# Stepwise edits to a nanobody against a STAS domain-containing protein

Target, a STAS domain-containing protein: MGTQGEASSAAVGTAPGLTVSPLPGLDGVRAAGEIGLATRGTWQRALEQAVRVDGDVHVDMSGVSFVDVDGARVLADAAGRLPEGRRLVLHRPPATLRRVLEMFWPDQPAIEVSKS

Starting nanobody, numbered sequentially along the chain: QLQLQESGPGLVKPSETLSLTCTVSGGPVITRGTKLGWIRQPPGKGLEWIGHINDSGSTDYEPSLENRVTISVDTSKNQFSLKLSSVTAADTAVYYCARPDRKTNTSHRGQGTLVTVSS

Predicted complex (target, then binder):
């Protein structure tokens, strides 16, 4: 039986409307729900913790139904704290998030959107 | 130095079209690589992206709004605009126009204008 999520358990966050949990098999987190004003603190704390690893940080957003502009800012700020060469890799982000990042943070090389 | 200013009616009746204009001063409204956008903040909520238009005229809109939204540019007046049709009370919000500034890696934003949808 695998020890899924063992290394990532410290990045877990929960609030009404948003769950952020360890991503199995990778350094990072999986988010599910809505990223908005009521969940901002949970989202921010989860991302601040997630970037404390030594490699790329993976963020699976396949369960995210909504992201506001300040939710995107949290990602951009977290990516900006990464040392040169490290990336914050978004998996299946909402299309709106990609467009918001293009508009407000067009030159953020530390953010990568995974093709898969 | 680039500045943005929203203008338009503050009160719109349900089912009508919300129409706002953003006037850009201190530089051209559009240059290569520019995206011109609209965002809004409904009461008690965070900032929500509505859509943007790029320098080639291609538009991207929030999917839940895309059937009701038009963003356009008028370079002769150095302006861009938002039309949101068939409004309801859910469209009550403070509306902001926005334009990125590559030198500061930030986005210029207007002061915002409250639009209330009320019968």
């Amino acid at each position: 039986m695998g020890t899924q999520g063992e290394a990532s358990s410290a990045a877990v966050g929960t609030a009404p409307g948003l769950t952020v949990s360890p991503l199995p098999g990778l350094d990072g987190v999986r988010a599910a729900g809505e990223i908005g004003l009521a969940t901002r603190g949970t989202w921010q704390r989860a991302l601040e913790q997630a970037v404390r690893v030594d490699g790329d940080v993976h963020v699976d957003m396949s369960g995210v139904s909504f992201v506001d502009v300040d939710g995107a800012r949290v990602l951009a700020d977290a990516a900006g704290r990464l040392p040169e060469g490290r990336r914050l890799v978004l998996h299946r982000p909402p299309a709106t998030l990609r467009r918001v990042l293009e508009m407000f943070w067009p030159d953020q090389p530390a953010i990568e959107v995974s093709k898969s | 130095q680039l500045q943005l200013q929203e203008s338009g009616p503050g009160l719109v009746k349900p089912s009508e079209t919300l129409s706002l204009t953003c006037t850009v001063s201190g530089g051209p409204v559009i240059t290569r690589g520019t995206k011109l956008g609209w965002i809004r903040q409904p009461p008690g909520k965070g900032l929500e992206w509505i859509g943007h238009i790029n320098d080639s005229g291609s538009t991207d809109y929030e999917p839940s709004l895309e059937n009701r939204v038009t963003i356009s540019v008028d370079t002769s007046k150095n302006q861009f605009s938002l039309k949101l049709s068939s409004v309801t009370a859910a469209d009550t919000a403070v509306y902001y126009c926005a334009r990125p500034d590559r030198k500061t890696n930030t986005s210029h934003r207007g002061q915002g204008t409250l639009v209330t949808v009320s019968s």

All structures and outcomes were computed predictions, and nothing was measured in a laboratory.

1. The binder edits G37A/S107N scored far below the starting sequence and were dropped. G37 in CDR1 had only grazed target M103, while S107 in CDR3 had rested against target F104. The variant could not be placed reliably on the target. Both edits added bulk, so crowding was possible, but neither was tested alone.

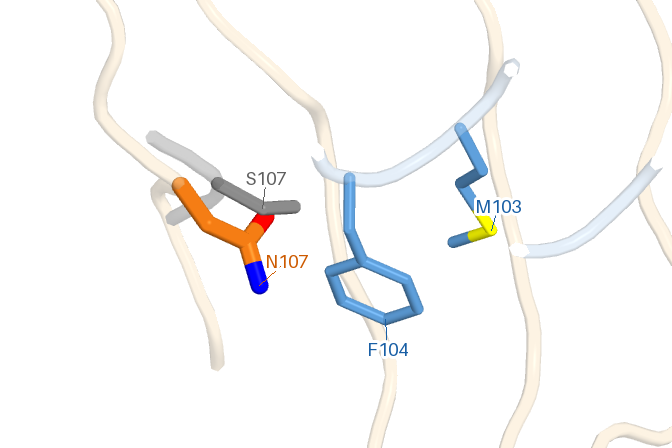
S107N near target M103 and F104, with the variant laid onto the earlier pose (old side chain gray, new side chain orange, target residues blue). Here and below, any dashes link polar atoms that lie close in one sampled model; the text goes by what most predictions agree on, which may be fewer bonds.

2. R102K/N105S/S107R, all in CDR3, scored above the start and became the parent sequence. Binder R107 lay against target W105 as well as F104, and binder K102 packed on target P106, which the arginine had only brushed. N105S gave up a hydrogen bond to the backbone of target D107. Binder K35 and P100 also gained contact with target M103, and P100 with target F104. Broader packing on this nonpolar patch may have outweighed the lost bond, although no single edit could be credited.

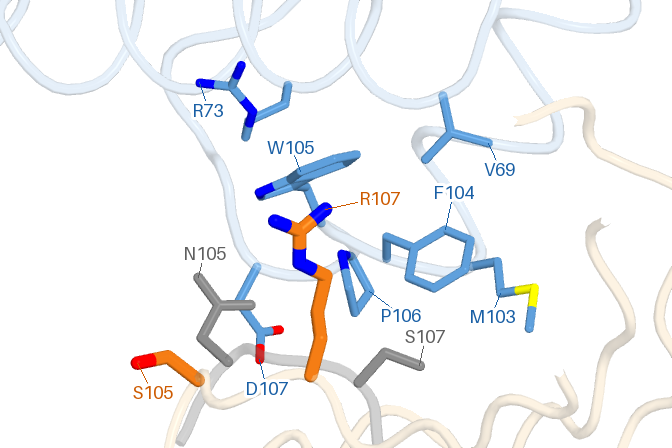
N105S and S107R, with target residues including M103, F104, W105, P106 and D107.

3. K35L/P100G scored above the parent sequence and was carried forward. Binder L35 touched target E102 and M103, as the lysine had, while binder G100 lost most of the proline's packing on target M103 and F104. Elsewhere, binder S105 gained a hydrogen bond to target D107, binder D60 no longer sat near the like charge of target E102, and binder E48 lost contact with target F66. Glycine may have let CDR3 settle differently, but its effect was not separated from that of the leucine.

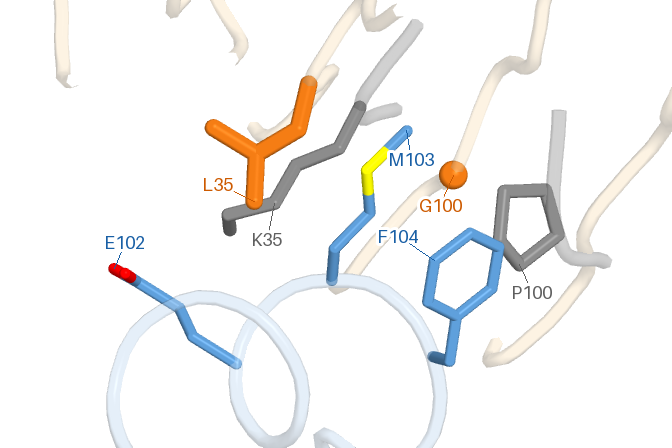
K35L and P100G beside target E102, M103 and F104.

4. K102S scored far below the parent sequence and was discarded. The binder's lysine made only marginal contact with target P106 in this parent, whereas the serine packed against it. The contacts therefore did not explain the loss.

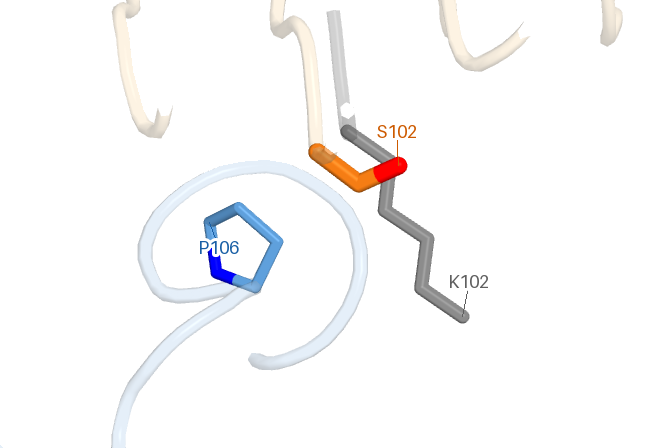
K102S beside target P106.

5. With K102W, the design again scored far below the parent sequence, which was retained. The lysine had lain at the edge of target P106, and the tryptophan variant had no dependable pose. Since a small and a large neutral residue both did poorly, lysine's positive charge or flexibility may have mattered more than size alone.

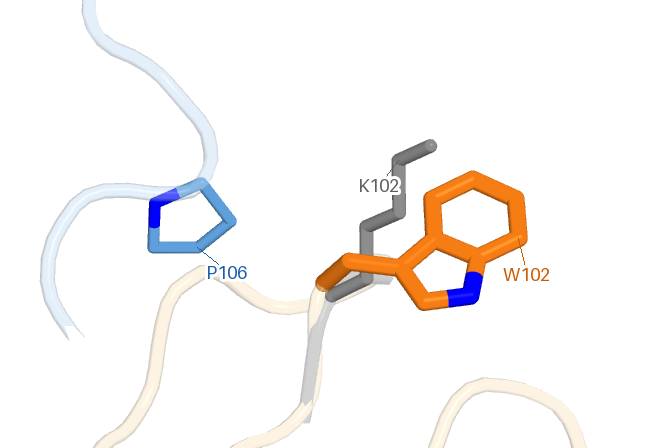
K102W beside target P106.

6. L35K/T106S/R107A scored far below the parent sequence and was not kept. The binder shifted, and its K35 made no steady contact where leucine had met target E102 and M103. Binder A107 still touched target F104 but lacked the arginine's hydrogen bond to that residue's backbone. Binder position 106 had no steady contact before or after. The shift also removed the backbone hydrogen bond between binder L47 and target V69, and the packing of binder W49 on target V100 and binder H52 on target R99. The loss may thus have reflected disruption well beyond the edited sites.

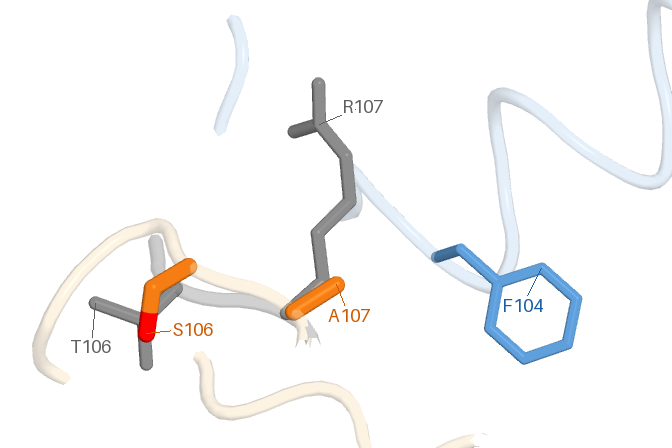
R107A and T106S near target F104, with the old binder laid onto the new pose.

7. L36P, in CDR1, scored above the parent sequence and replaced it. Leucine and proline alike only grazed target M103. However, binder E48 regained its packing on target F66, and binder R107 its packing on target W105. Proline restricts the backbone, so the benefit was probably indirect, arising from how the surrounding binder surface was presented.

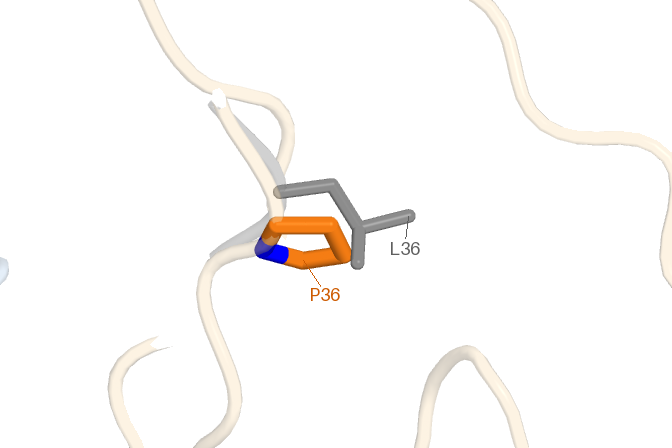
L36P, with no target residue close enough to be drawn.

8. G100L scored far below the parent sequence and was dropped. The binder's glycine had been just within reach of target M103, and with leucine no reliable pose emerged. This single edit suggested that CDR3 had little room there for a large side chain, or depended on a backbone shape that leucine disfavored.

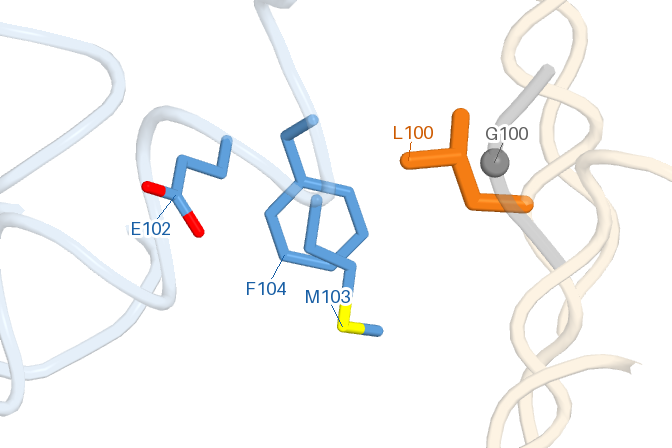
G100L beside target E102, M103 and F104.

9. The pair P36L/D60E scored far below the parent sequence and was set aside. Binder E60, in CDR2, kept the aspartate's packing and salt bridge with target R99 and avoided its closeness to the negative target E102. Binder L36 remained peripheral to target M103. Binder R107 lost target W105, while binder K102 and S105 gained contact with target E102 and D107, respectively. Undoing step 7 probably accounted for part of the drop, and the share of D60E remained unknown.

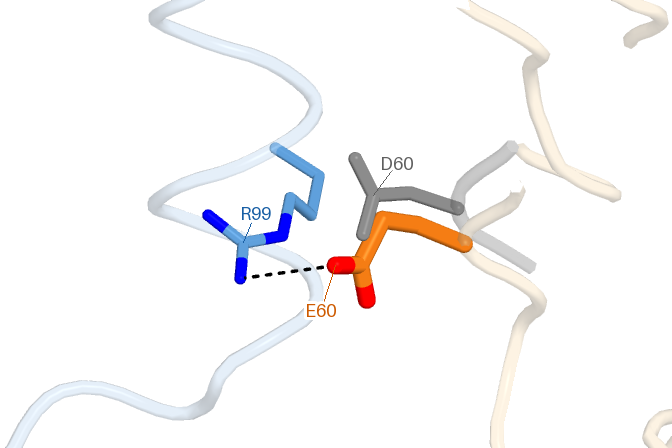
D60E beside target R99.

10. K102H/R107L scored far below the parent sequence, and neither edit was kept. Binder H102 stayed against target P106 and added a hydrogen bond to the backbone of target E102. Binder L107 still packed on target F104, but its side chain could not donate the arginine's hydrogen bond and no longer reached target W105. Binder A98 also lost target F104. Poorer coverage of these aromatic residues and removal of the lysine could both have contributed.

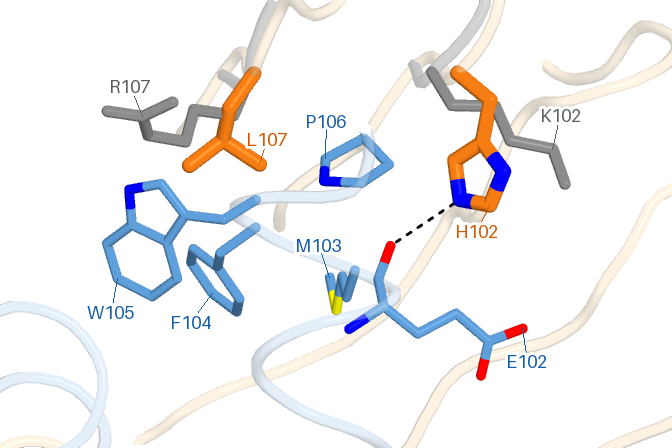
R107L and K102H beside target E102, M103, F104, W105 and P106.

11. The variant K102V/S105R/R107W scored far below the parent sequence and was discarded. The pose changed, and binder V102 and R105 made no lasting contact, whereas lysine had packed on target P106 and serine had brushed target D107. Binder W107 kept only the packing on target F104. A large aromatic residue beside the target's own rings was not enough to hold the original pose in this combination.

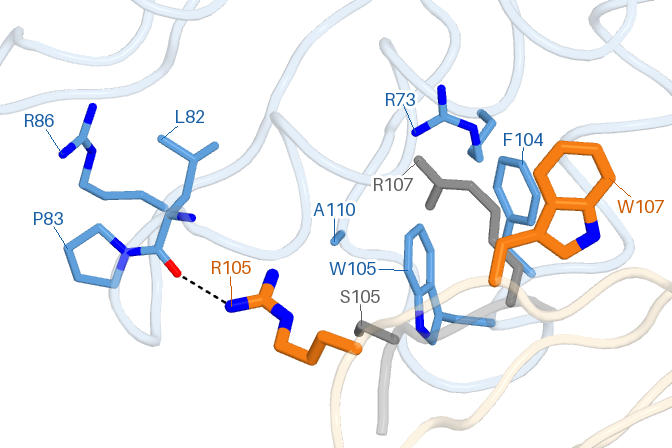
R107W and S105R with target residues including R73, F104 and W105, the old binder laid onto the new pose.

12. L35K/R107A scored about level with the parent sequence, which stayed in place. Binder K35 packed on target E102 and M103 as leucine had. Binder A107 kept contact with target F104, without the backbone hydrogen bond or the contact with target W105, so those two interactions appeared dispensable here. The same edits had been part of the large loss in step 6, but that variant also carried T106S and lacked P36. Either difference could have explained the contrast.

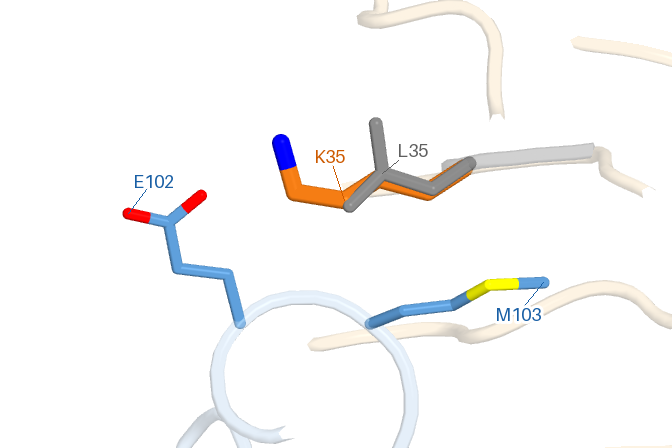
L35K beside target E102 and M103.

13. N54D scored on a par with the parent sequence and was not adopted. Neither residue at this CDR2 position made steady contact with the target, which probably explained why the added negative charge was tolerated.

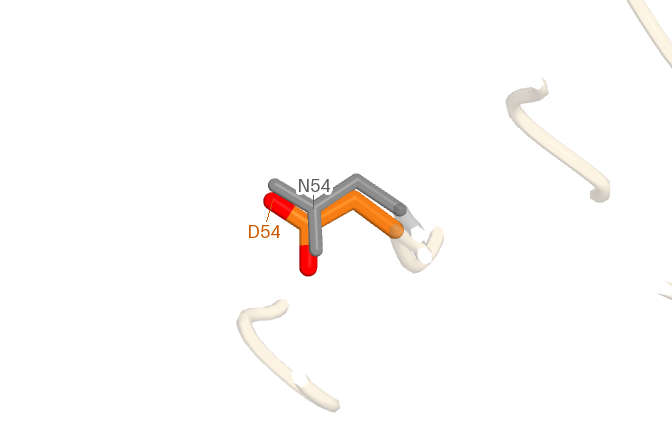
N54D, with no target residue near enough to be shown.

14. A98L/R99E scored far below the parent sequence and was dropped. Binder L98 reached target M103 in addition to F104, while binder E99 lost the arginine's faint contact with target M103. Binder K102 gained target E102, but binder L35 lost target M103 and binder R107 lost target W105. The larger leucine may have displaced neighboring contacts, or the charge reversal may have reshaped the base of CDR3.

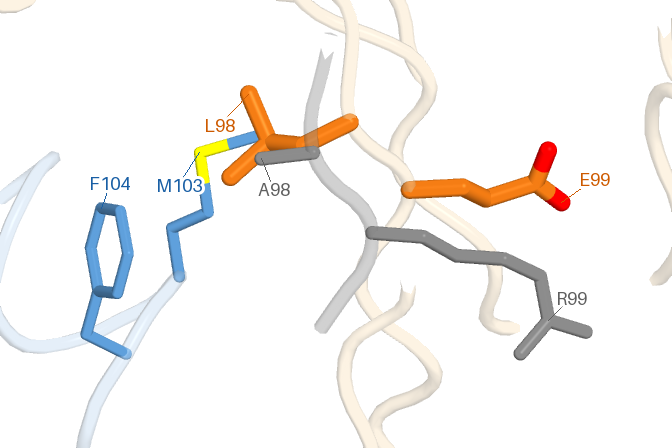
A98L and R99E beside target M103 and F104.

15. With L35I/G100Q/K102D, the design scored far below the parent sequence, which was retained. No trustworthy pose was available to compare with the parent's contacts on target E102, M103 and P106. The variant enlarged binder position 100 and removed binder K102, two kinds of change that had each been costly alone. It therefore revealed little about isoleucine at binder position 35.

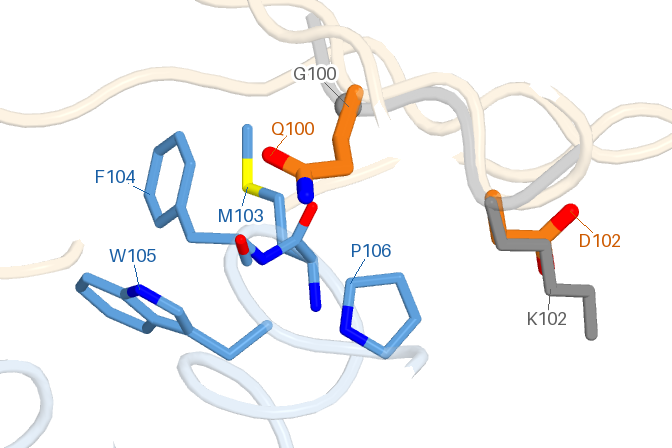
G100Q and K102D near target M103, F104, W105 and P106, with the variant laid onto the earlier pose.

16. L35Y/R107F scored far below the parent sequence and was not kept. Binder Y35 formed a hydrogen bond to target E102 but lost the leucine's contact with target M103. Binder F107 retained only the packing on target F104. Alanine had given up the same arginine contacts without a net cost in step 12, so the bulk or shape of one or both rings seemed a likelier cause than those missing contacts.

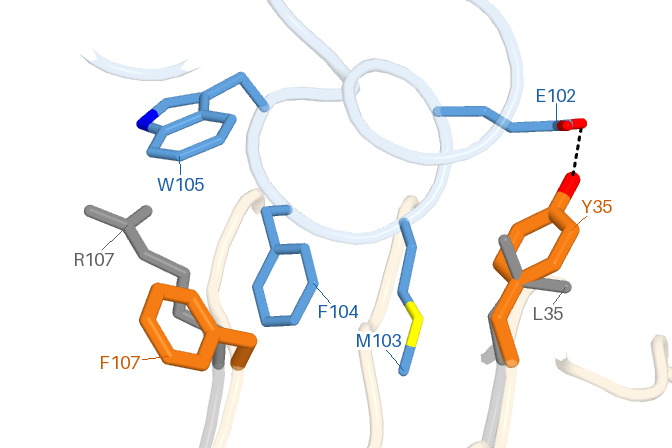
L35Y and R107F beside target E102, M103, F104 and W105.

17. G100L/R107S scored far below the parent sequence and was discarded. The binder moved so that both new residues lay on target P106, and its S107 hydrogen-bonded to the backbone of target M103, where arginine had bonded to that of F104. Binder I39 gained target V100 and M103, and binder Q41 gained target D68. In exchange, binder L35 left target E102 and M103, and binder L47 lost its backbone bond to target V69. Given step 8, G100L could have sufficed for the loss.

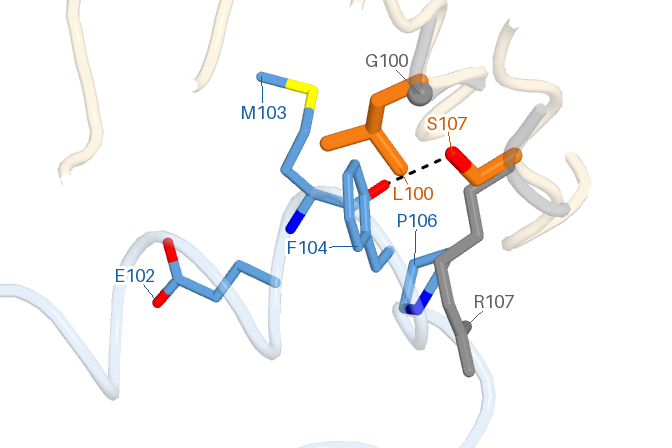
R107S and G100L near target E102, M103, F104 and P106, with the old binder laid onto the new pose.

18. K102H alone scored below the parent sequence and was not adopted. The binder's histidine packed on target P106, as lysine had, and added a hydrogen bond to the backbone of target E102, so the contacts did not account for the decline. Histidine is mostly uncharged at neutral pH, which fitted a preference for a flexible, positive side chain. The larger drop in step 10 suggested that R107L had carried a further cost there.

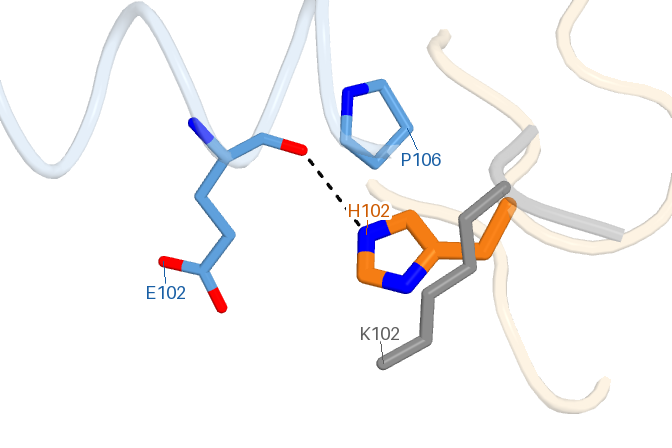
K102H beside target E102 and P106.

The best design was the parent sequence established in step 7, carrying K35L/L36P/P100G/R102K/N105S/S107R. It scored far above the start, and its interface was predicted with confidence.

Final nanobody: QLQLQESGPGLVKPSETLSLTCTVSGGPVITRGTLPGWIRQPPGKGLEWIGHINDSGSTDYEPSLENRVTISVDTSKNQFSLKLSSVTAADTAVYYCARGDKKTSTRHRGQGTLVTVSS

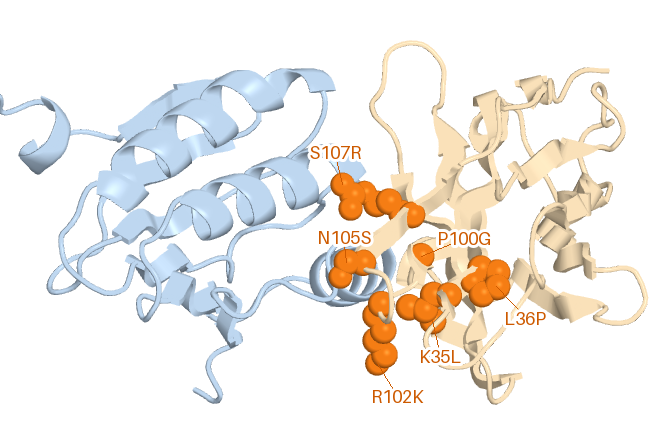
The whole final complex, with the target pale blue, the binder pale orange and the side chains that differ from the start as orange spheres.

Against this target, the predictions favored a binder that used its framework as well as its loops. Binder L47 packed on target V69 and bonded to it backbone to backbone, binder E48 lay on target F66, and binder E62 hydrogen-bonded to target T96. The aromatic binder W49 covered target T96, R99 and V100, and binder H52 met target R99 and M103. The acidic binder D60 paired with target R99, while the nonpolar binder I39 and A98 met target F104. None of these positions was edited alone, so their side-chain preferences were inferred mainly from contacts.

The clearest preferences in the binder's loops were proline at 36, glycine over a bulky residue at 100, and lysine at 102 beside target P106. Leucine at 35, against target E102 and M103, and arginine at 107, against target F104 and W105, completed the best design, although lysine and alanine together did about as well in that background. The predictions disfavored serine, tryptophan or histidine at binder position 102 and leucine at 100. They also disfavored combinations that placed aromatic rings at 35 or 107, put leucine at 107, changed 98 and 99 together, or moved the binder out of its pose, even when new contacts formed.